# Reading an antibody interface on a DUF2007 protein

The target is a DUF2007 domain-containing protein from Hyphomicrobium, possibly just one domain of it. The binding site lies mainly on two helical stretches that mix hydrophobic and charged residues, and the binder is an antibody Fv.

Target sequence: MRDLVTTNDPVLLSYLKVLLEDAGIETAVFDGNMSAVQGTLGAVAQRLAVPEDRWEAARRLLIEADLGQWMVAP

Starting Fv: VH: QVQLQESGPGLVKPSETLSLTCTVSGFSVSDNRWSWIRQPPGKGLEWIGYISYNGITYFHSPLKSRVTISVDTSKNQFSLKLSSVTAADTAVYYCAKGNLIQIGIIRLFSGFDYWGQGTLVTVSS VL: DIQMTQSPSSLSASVGDRVTITCRASENIYDKLAWYQQKQGKAPKLLLYAADNLEDGVPSRFSGSGSGTDYTLTISSLQPEDFATYFCQHYLALSTTFGQGTKLEIK

A model of the two together, with the target as the first chain:
């Protein structure tokens, strides 16, 4: 599994799962530690991950949907 | 009312480039997924590829190296170029509009709801 | 690539008959399947999407069923205007493939 998106927005996460699962791409959600990146202890962002061999297809689906701004850096 | 119409030469010589244009009316070419599909005489349908409203393209894998699909927003048109044609590329060529179903902030593709009438392209010396 | 296989390749039926056409995918397509009708010399027309959703303006005698890899188009009472070739299509993910078609002749 490779991370595709990190977000603390549960509505966005829900739509991303629908988009990816509609394309037959399995998703997994893991808790992340965004507070270490931001220097504070706050809400834990979630990491949306897909299989490594589906990651490029998932990336293209997000970009096509104008949701590419939420993707983790390569 | 959405209408699509293919235009372009009906005869192309082997090794040359097949070039077709689809003129869209009743819908903005910037707002959907647009596809080219072909049908050899007496045979089935073969999807060639699409261009999406944000410029993303995707092509049928065996044809990928020979296919270009582009958009001209000022003319509300999208186009197909297929390079290095042979007799196997003789077909009726259709342009088609994606059936996009809105779910919140996402749109899901569900087949082709509008088609052009088709144009026969013959590859012959 | 996902292969789509239709059966039968052709059939003849009488007006009023119940007609069934099947489409088999080489792997699960999660109901991402459309059916098209193509009359001779014309472009295909969308009949159903998402396996069983009837497109607006399509007569209710057309219906779809199935899941996974096996899908069916049914015409409950065949009409003279239903003489055509029928295609299934998967649209899972970024690519799409059509079945080879089923030619329906009315006798």
């Amino acid at each position: 599994m490779r991370d595709l998106v990190t977000t603390n927005d549960p509505v966005l996460l829900s739509y991303l799962k629908v988009l990816l699962e509609d394309a037959g791409i399995e998703t997994a959600v893991f808790d992340g530690n965004m507070s270490a990146v931001q220097g504070t202890l706050g809400a834990v962002a979630q990491r949306l991950a897909v299989p490594e061999d589906r990651w490029e297809a998932a990336r293209r689906l997000l970009i096509e949907a104008d949701l590419g701004q939420w993707m983790v850096a390569p | 009312q959405v209408q699509l119409q293919e235009s372009g030469p009906g005869l192309v010589k082997p090794s040359e480039t097949l070039s077709l244009t689809c003129t869209v009316s009743g819908f903005s070419v910037s707002d959907n997924r647009w596809s080219w599909i072909r049908q050899p005489p007496g045979k089935g349908l073969e999807w060639i590829g699409y261009i999406s409203y944000n410029g993303i393209t995707y092509f049928h894998s065996p044809l990928k190296s020979r296919v270009t699909i582009s958009v001209d927003t000022s003319k509300n048109q999208f186009s197909l170029k297929l390079s290095s044609v042979t007799a196997a590329d003789t077909a009726v060529y259709y342009c088609a509009k994606g059936n996009l179903i809105q779910i919140g902030i996402i749109r899901l593709f569900s087949g082709f709801d509008y088609w052009g009438q088709g144009t026969l392209v013959t590859v012959s010396s | 690539d996902i292969q789509m296989t239709q059966s039968p390749s052709s059939l003849s039926a009488s007006v009023g008959d119940r007609v069934t056409i099947t489409c088999r995918a080489s792997e699960n397509i999660y109901d991402k399947l459309a059916w098209y009708q193509q009359k001779q010399g014309k472009a295909p027309k969308l009949l159903l999407y998402a396996a069983d959703n009837l497109e607006d303006g399509v007569p209710s005698r057309f219906s779809g069923s199935g899941s996974g890899t096996d899908y069916t188009l049914t015409i409950s009472s065949l009409q003279p205007e239903d003489f055509a070739t029928y295609f299934c299509q998967h649209y899972l993910a970024l690519s799409t493939t059509f079945g080879q078609g089923t030619k329906l002749e009315i006798k």

Numbering is sequential along each chain. Binder residues are marked VH or VL, and unmarked residues belong to the target. All structures and outcomes are computed, so every statement about binding is a prediction rather than a measurement.

At the start, VH CDR-H1 and CDR-H2 gather around E64, with CDR-H2 also reaching R60, I63 and D66. VH CDR-H3 lies against Y15, V18, L19 and D22, while VL meets D22, A23, G24, R60 and L61. Each variant is compared with the parent, meaning the best design so far.

## 1. VL K32N

VL K32, in CDR-L1, rests against D22 and forms a salt bridge with it. What happens with a shorter, neutral asparagine?

Result: The variant is predicted to bind more weakly, and the parent stays. VL N32 makes no lasting target contact, and the Fv sits differently. The lysine's charge and reach probably help anchor it at D22.

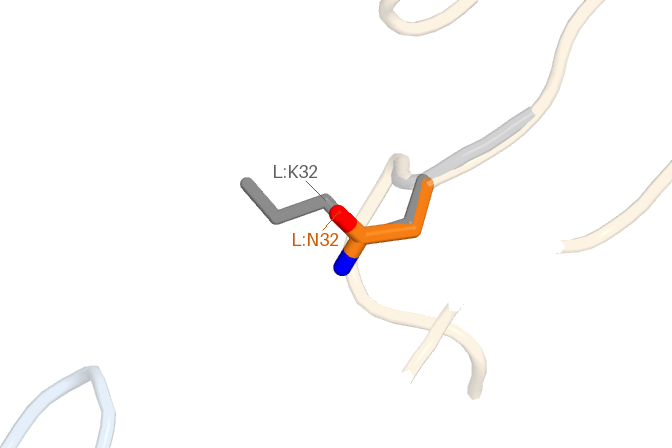
VL K32N, with the old binder laid onto the new pose and no target residue near enough to draw; close-ups show the old side chain in gray, the new in orange and target residues in blue. In every panel, a dashed line is a polar contact in that particular model; the text follows the consensus of the predictions, so the two can differ.

## 2. VL A93P

VL A93, in CDR-L3, sits against A23. How does proline fare here?

Result: Predicted affinity is far lower, so alanine remains. The model cannot place this variant with confidence. Proline restricts the backbone and removes its amide hydrogen, which may disturb the loop's shape.

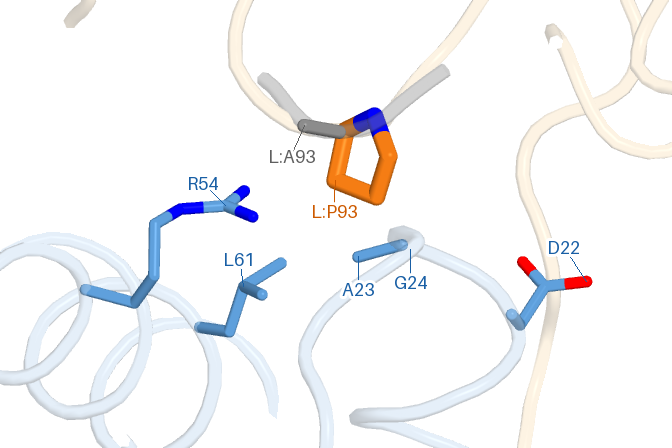
VL A93P laid onto the parent's pose, with D22, A23, G24, R54 and L61.

## 3. VH Y53K

VH Y53, in CDR-H2, hydrogen-bonds to the backbone of E64. What does trading its ring for a flexible, positive side chain do?

Result: This variant is predicted to bind more tightly and becomes the parent. VH K53 forms a salt bridge with D66, and VH I56 gains contact with R60. VH N54 loses its bond to the E64 backbone, while VL Y30 and VL L92 lose their packing on G24 and A23, respectively. The new charge pair plausibly outweighs those losses.

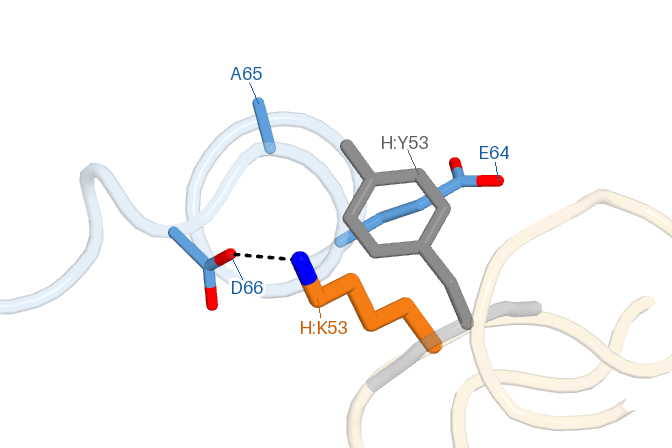
VH Y53K with E64, A65 and D66.

## 4. VH I105M

VH I105, in CDR-H3, leans on the ring of Y15. Can methionine, also hydrophobic, do the same job?

Result: The replacement is predicted to be severely damaging and is dropped. No reliable binding arrangement emerges. Isoleucine's compact, branched shape may fit Y15 in a way that a long, flexible chain cannot.

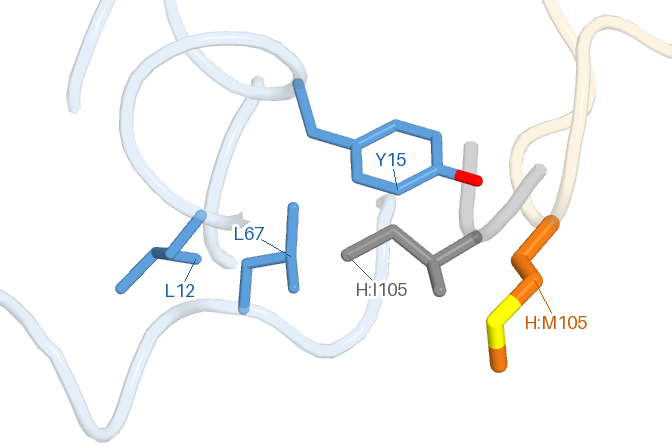
VH I105M with L12, Y15 and L67.

## 5. VH I103V

VH I103, in the same loop, only grazes Y15. Does shortening it by a carbon matter?

Result: The replacement is predicted to be tolerated, with no clear gain, so the parent stands. VH V103 brushes Y15 just as lightly, suggesting that the extra carbon contributes little.

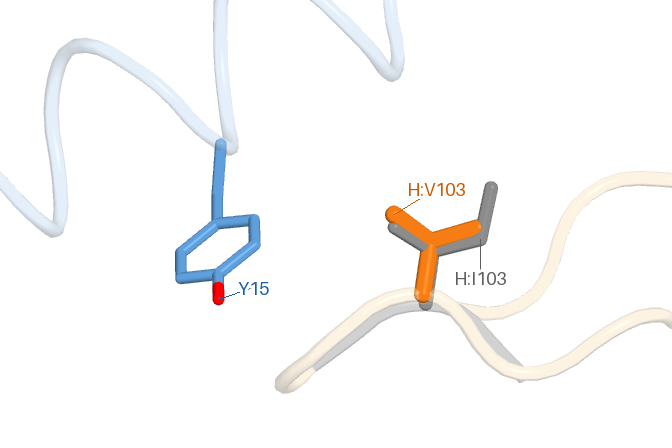
VH I103V beside Y15.

## 6. VH N54R

VH N54, in CDR-H2, hydrogen-bonds to D66 and to the backbone of I63. What does arginine do this close to an acidic residue?

Result: By the model, this variant is much less likely to bind, and asparagine is retained. Its placement is too uncertain to assign contacts. A short amide probably fits the spacing here, whereas arginine may be too long despite its complementary charge.

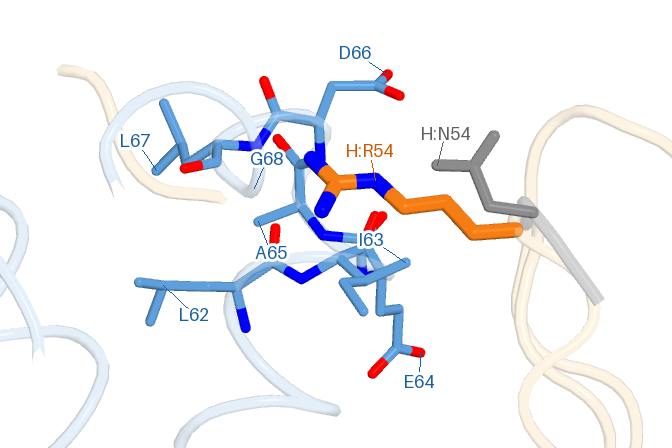
VH N54R laid onto the parent's pose, with target residues L62 through G68.

## 7. VH S52G

VH S52, in CDR-H2, touches E64 and hydrogen-bonds to it. What follows from removing the side chain?

Result: Predicted affinity is higher, and this variant, carrying VH Y53K and VH S52G, is the new parent. VH G52 has little contact with E64, but VH K53 now packs against that residue. The extra room or backbone freedom may let the loop settle closer, repaying the lost hydrogen bond.

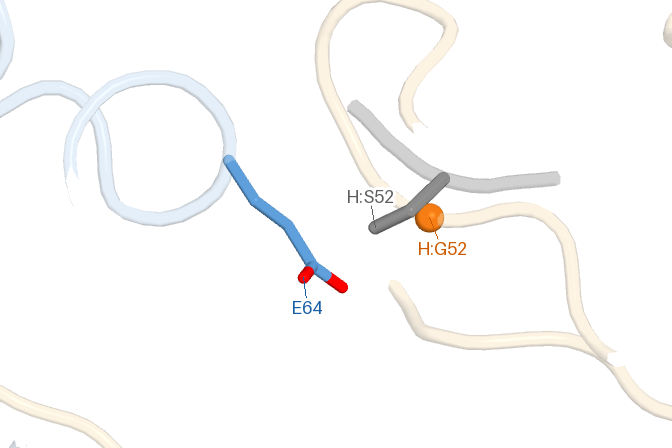
VH S52G beside E64.

## 8. VH Y50D

VH Y50, also in CDR-H2, both packs against E64 and hydrogen-bonds to it. How does a small, acidic aspartate compare?

Result: The variant is a far poorer predicted binder and is set aside. The model finds no convincing pose. Aspartate probably forfeits the tyrosine's packing and hydrogen bond while bringing negative charge near a glutamate.

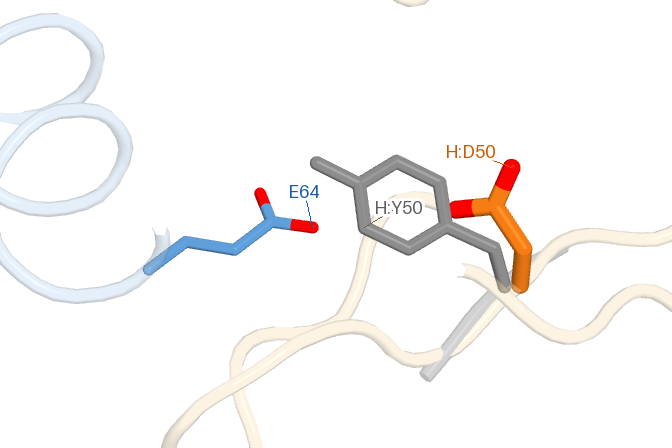
VH Y50D laid onto the parent's pose, with E64.

## 9. VH I56G

VH I56, in CDR-H2, lies across R60, I63 and E64. What is the effect of glycine at this point in the loop?

Result: Predicted affinity falls sharply, so isoleucine stays. The complex can no longer be modeled confidently. Glycine likely leaves bare the nonpolar surface formed by I63 and the carbon stems of R60 and E64.

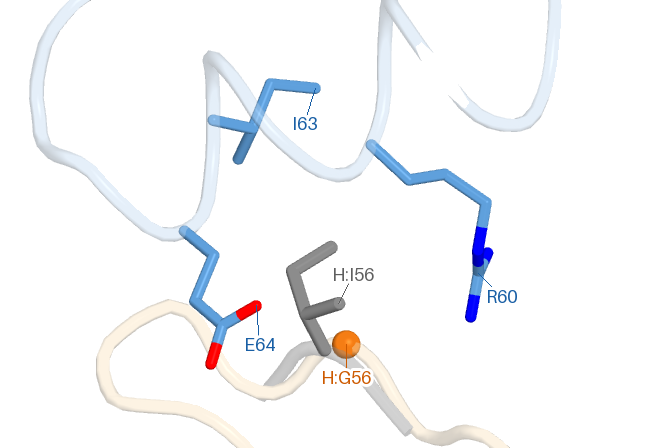
VH I56G laid onto the parent's pose, with R60, I63 and E64.

## 10. VH R107L

VH R107, in CDR-H3, has only glancing contact with L19. What happens when a leucine faces that leucine?

Result: The variant is predicted to bind far more weakly and is not kept. It has no dependable pose, and the arginine's slight contact does not explain the loss. A role in loop shape or in attracting the acidic target is possible.

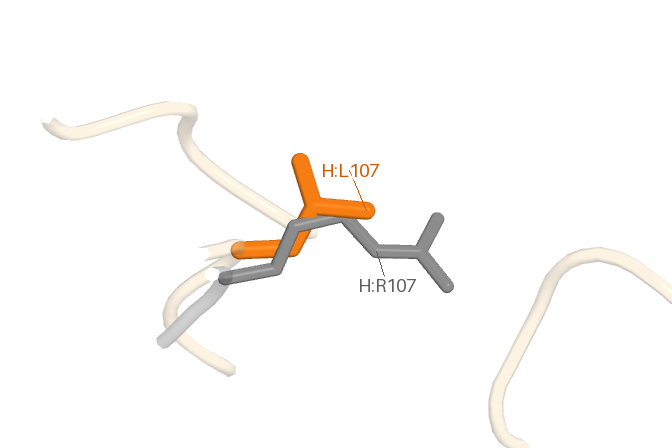
VH R107L laid onto the parent's pose, with no target residue near enough to draw.

## 11. VH I106F

VH I106, in CDR-H3, nestles against Y15, V18 and L19. How does this hydrophobic patch receive a larger, aromatic side chain?

Result: The model makes binding much less likely, and the parent is unchanged. Where the variant sits is uncertain. A rigid phenyl ring may be too bulky for a spot that isoleucine already fills.

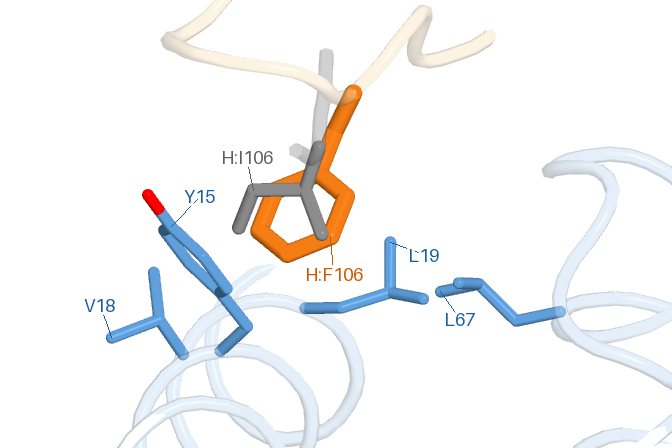
VH I106F with Y15, V18, L19 and L67.

## 12. VL A93Y

In the current parent, VL A93 makes only faint contact with A23. What does tyrosine bring to this position?

Result: Predicted affinity is about the same, and alanine is kept. VL Y93 packs against G24, and its backbone hydrogen-bonds to that of A23, without evident net benefit. Since a large ring is tolerated, the earlier trouble with proline more likely reflects backbone geometry than size.

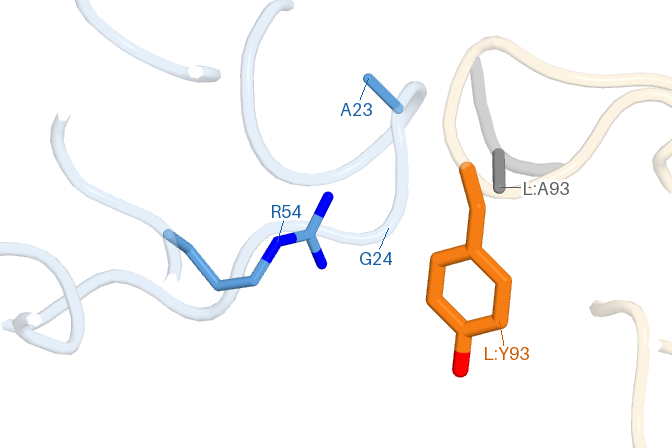
VL A93Y with A23, G24 and R54.

## 13. VL Y91V

VL Y91, in CDR-L3, just skims D22. Can a smaller valine stand in for it?

Result: This is a much poorer predicted binder, so tyrosine remains. No trustworthy pose is found, and the target contacts offer little explanation. The ring may support neighboring loops from within the Fv.

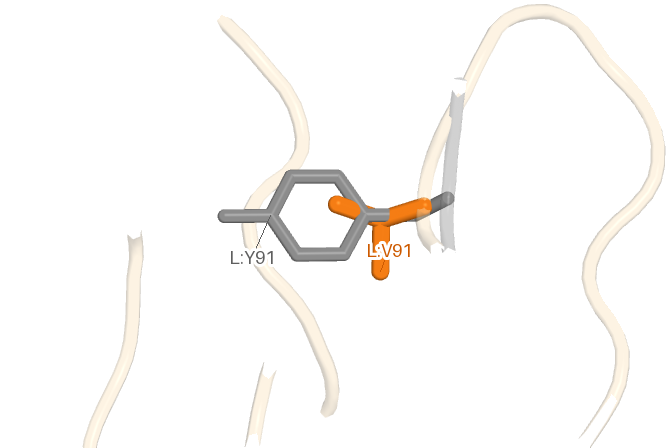
VL Y91V laid onto the parent's pose, with no target residue near enough to draw.

## 14. VH R33K

VH R33, in CDR-H1, forms a salt bridge with E64. Is lysine, with the same charge, interchangeable with it?

Result: The replacement is predicted to be highly damaging and is discarded. The model cannot settle on a pose. Arginine's longer reach and flat guanidinium group probably engage E64 in a way that charge alone cannot reproduce.

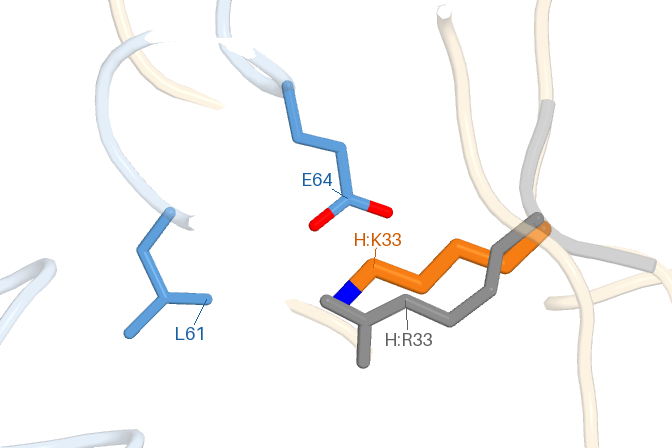
VH R33K with L61 and E64.

## 15. VH L108H

VH L108, in CDR-H3, rests on both L19 and D22. How does a polar histidine suit this mixed surface?

Result: Predicted affinity is much lower, and leucine stays. VH H108 touches and hydrogen-bonds to D22 but no longer packs on L19, and the pose shifts. VL E27 gains a salt bridge with R54, VL Y30 a hydrogen bond to E26, and VH R33 packing on E64. Meanwhile, VH K53 loses its packing on E64 and D66, and VL L94 comes away from A23. The new polar bonds apparently do not make up for the lost packing.

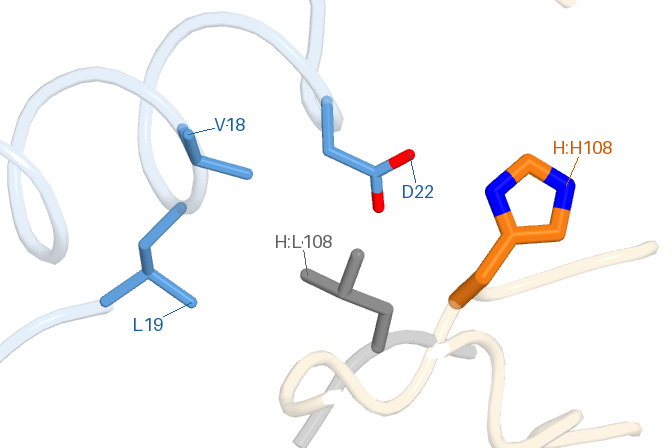
VH L108H with V18, L19 and D22.

## What this target wants from a binder

The best design carries VH Y53K and VH S52G. It is predicted to bind far more tightly than the starting Fv, and its interface is modeled with confidence.

Final Fv: VH: QVQLQESGPGLVKPSETLSLTCTVSGFSVSDNRWSWIRQPPGKGLEWIGYIGKNGITYFHSPLKSRVTISVDTSKNQFSLKLSSVTAADTAVYYCAKGNLIQIGIIRLFSGFDYWGQGTLVTVSS VL: DIQMTQSPSSLSASVGDRVTITCRASENIYDKLAWYQQKQGKAPKLLLYAADNLEDGVPSRFSGSGSGTDYTLTISSLQPEDFATYFCQHYLALSTTFGQGTKLEIK

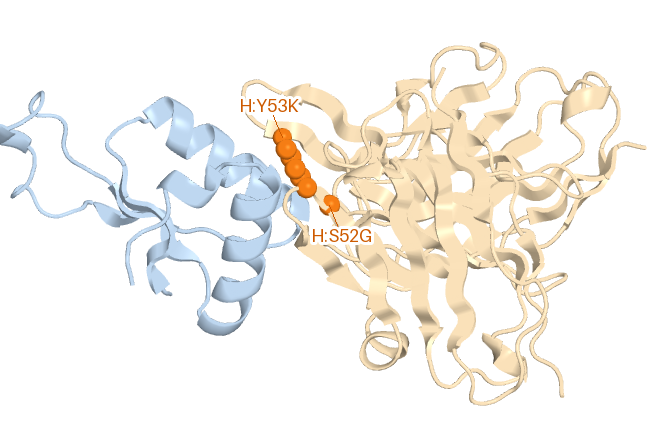
The whole final complex, with the target in pale blue, the binder in pale orange and the side chains that differ from the start as orange spheres.

The predictions favor precisely placed partners for the target's acidic residues. E64 takes arginine at VH 33 and tyrosine at VH 50, with glycine preferred to serine at VH 52. D66 takes lysine at VH 53 and a short amide at VH 54, and D22 takes lysine at VL 32.

They also favor branched aliphatic side chains on the helices: VH I56 across R60, I63 and E64, VH I105 on Y15, VH I106 on Y15, V18 and L19, and VH L108 on L19 and D22. Backbone hydrogen bonds from VH T57 to R60 and VL L92 to G24, along with VL L94 against A23, complete the interface, though these positions are untested.

By the model, VH 103 accepts valine and VL 93 accepts tyrosine, but VH R107 and VL Y91 are best kept despite their light contacts. The predictions argue against proline at VL 93, an acid facing E64, and extra length at VH 54. They also discourage changing the shape or polarity of the main hydrophobic contacts, even with replacements that look conservative.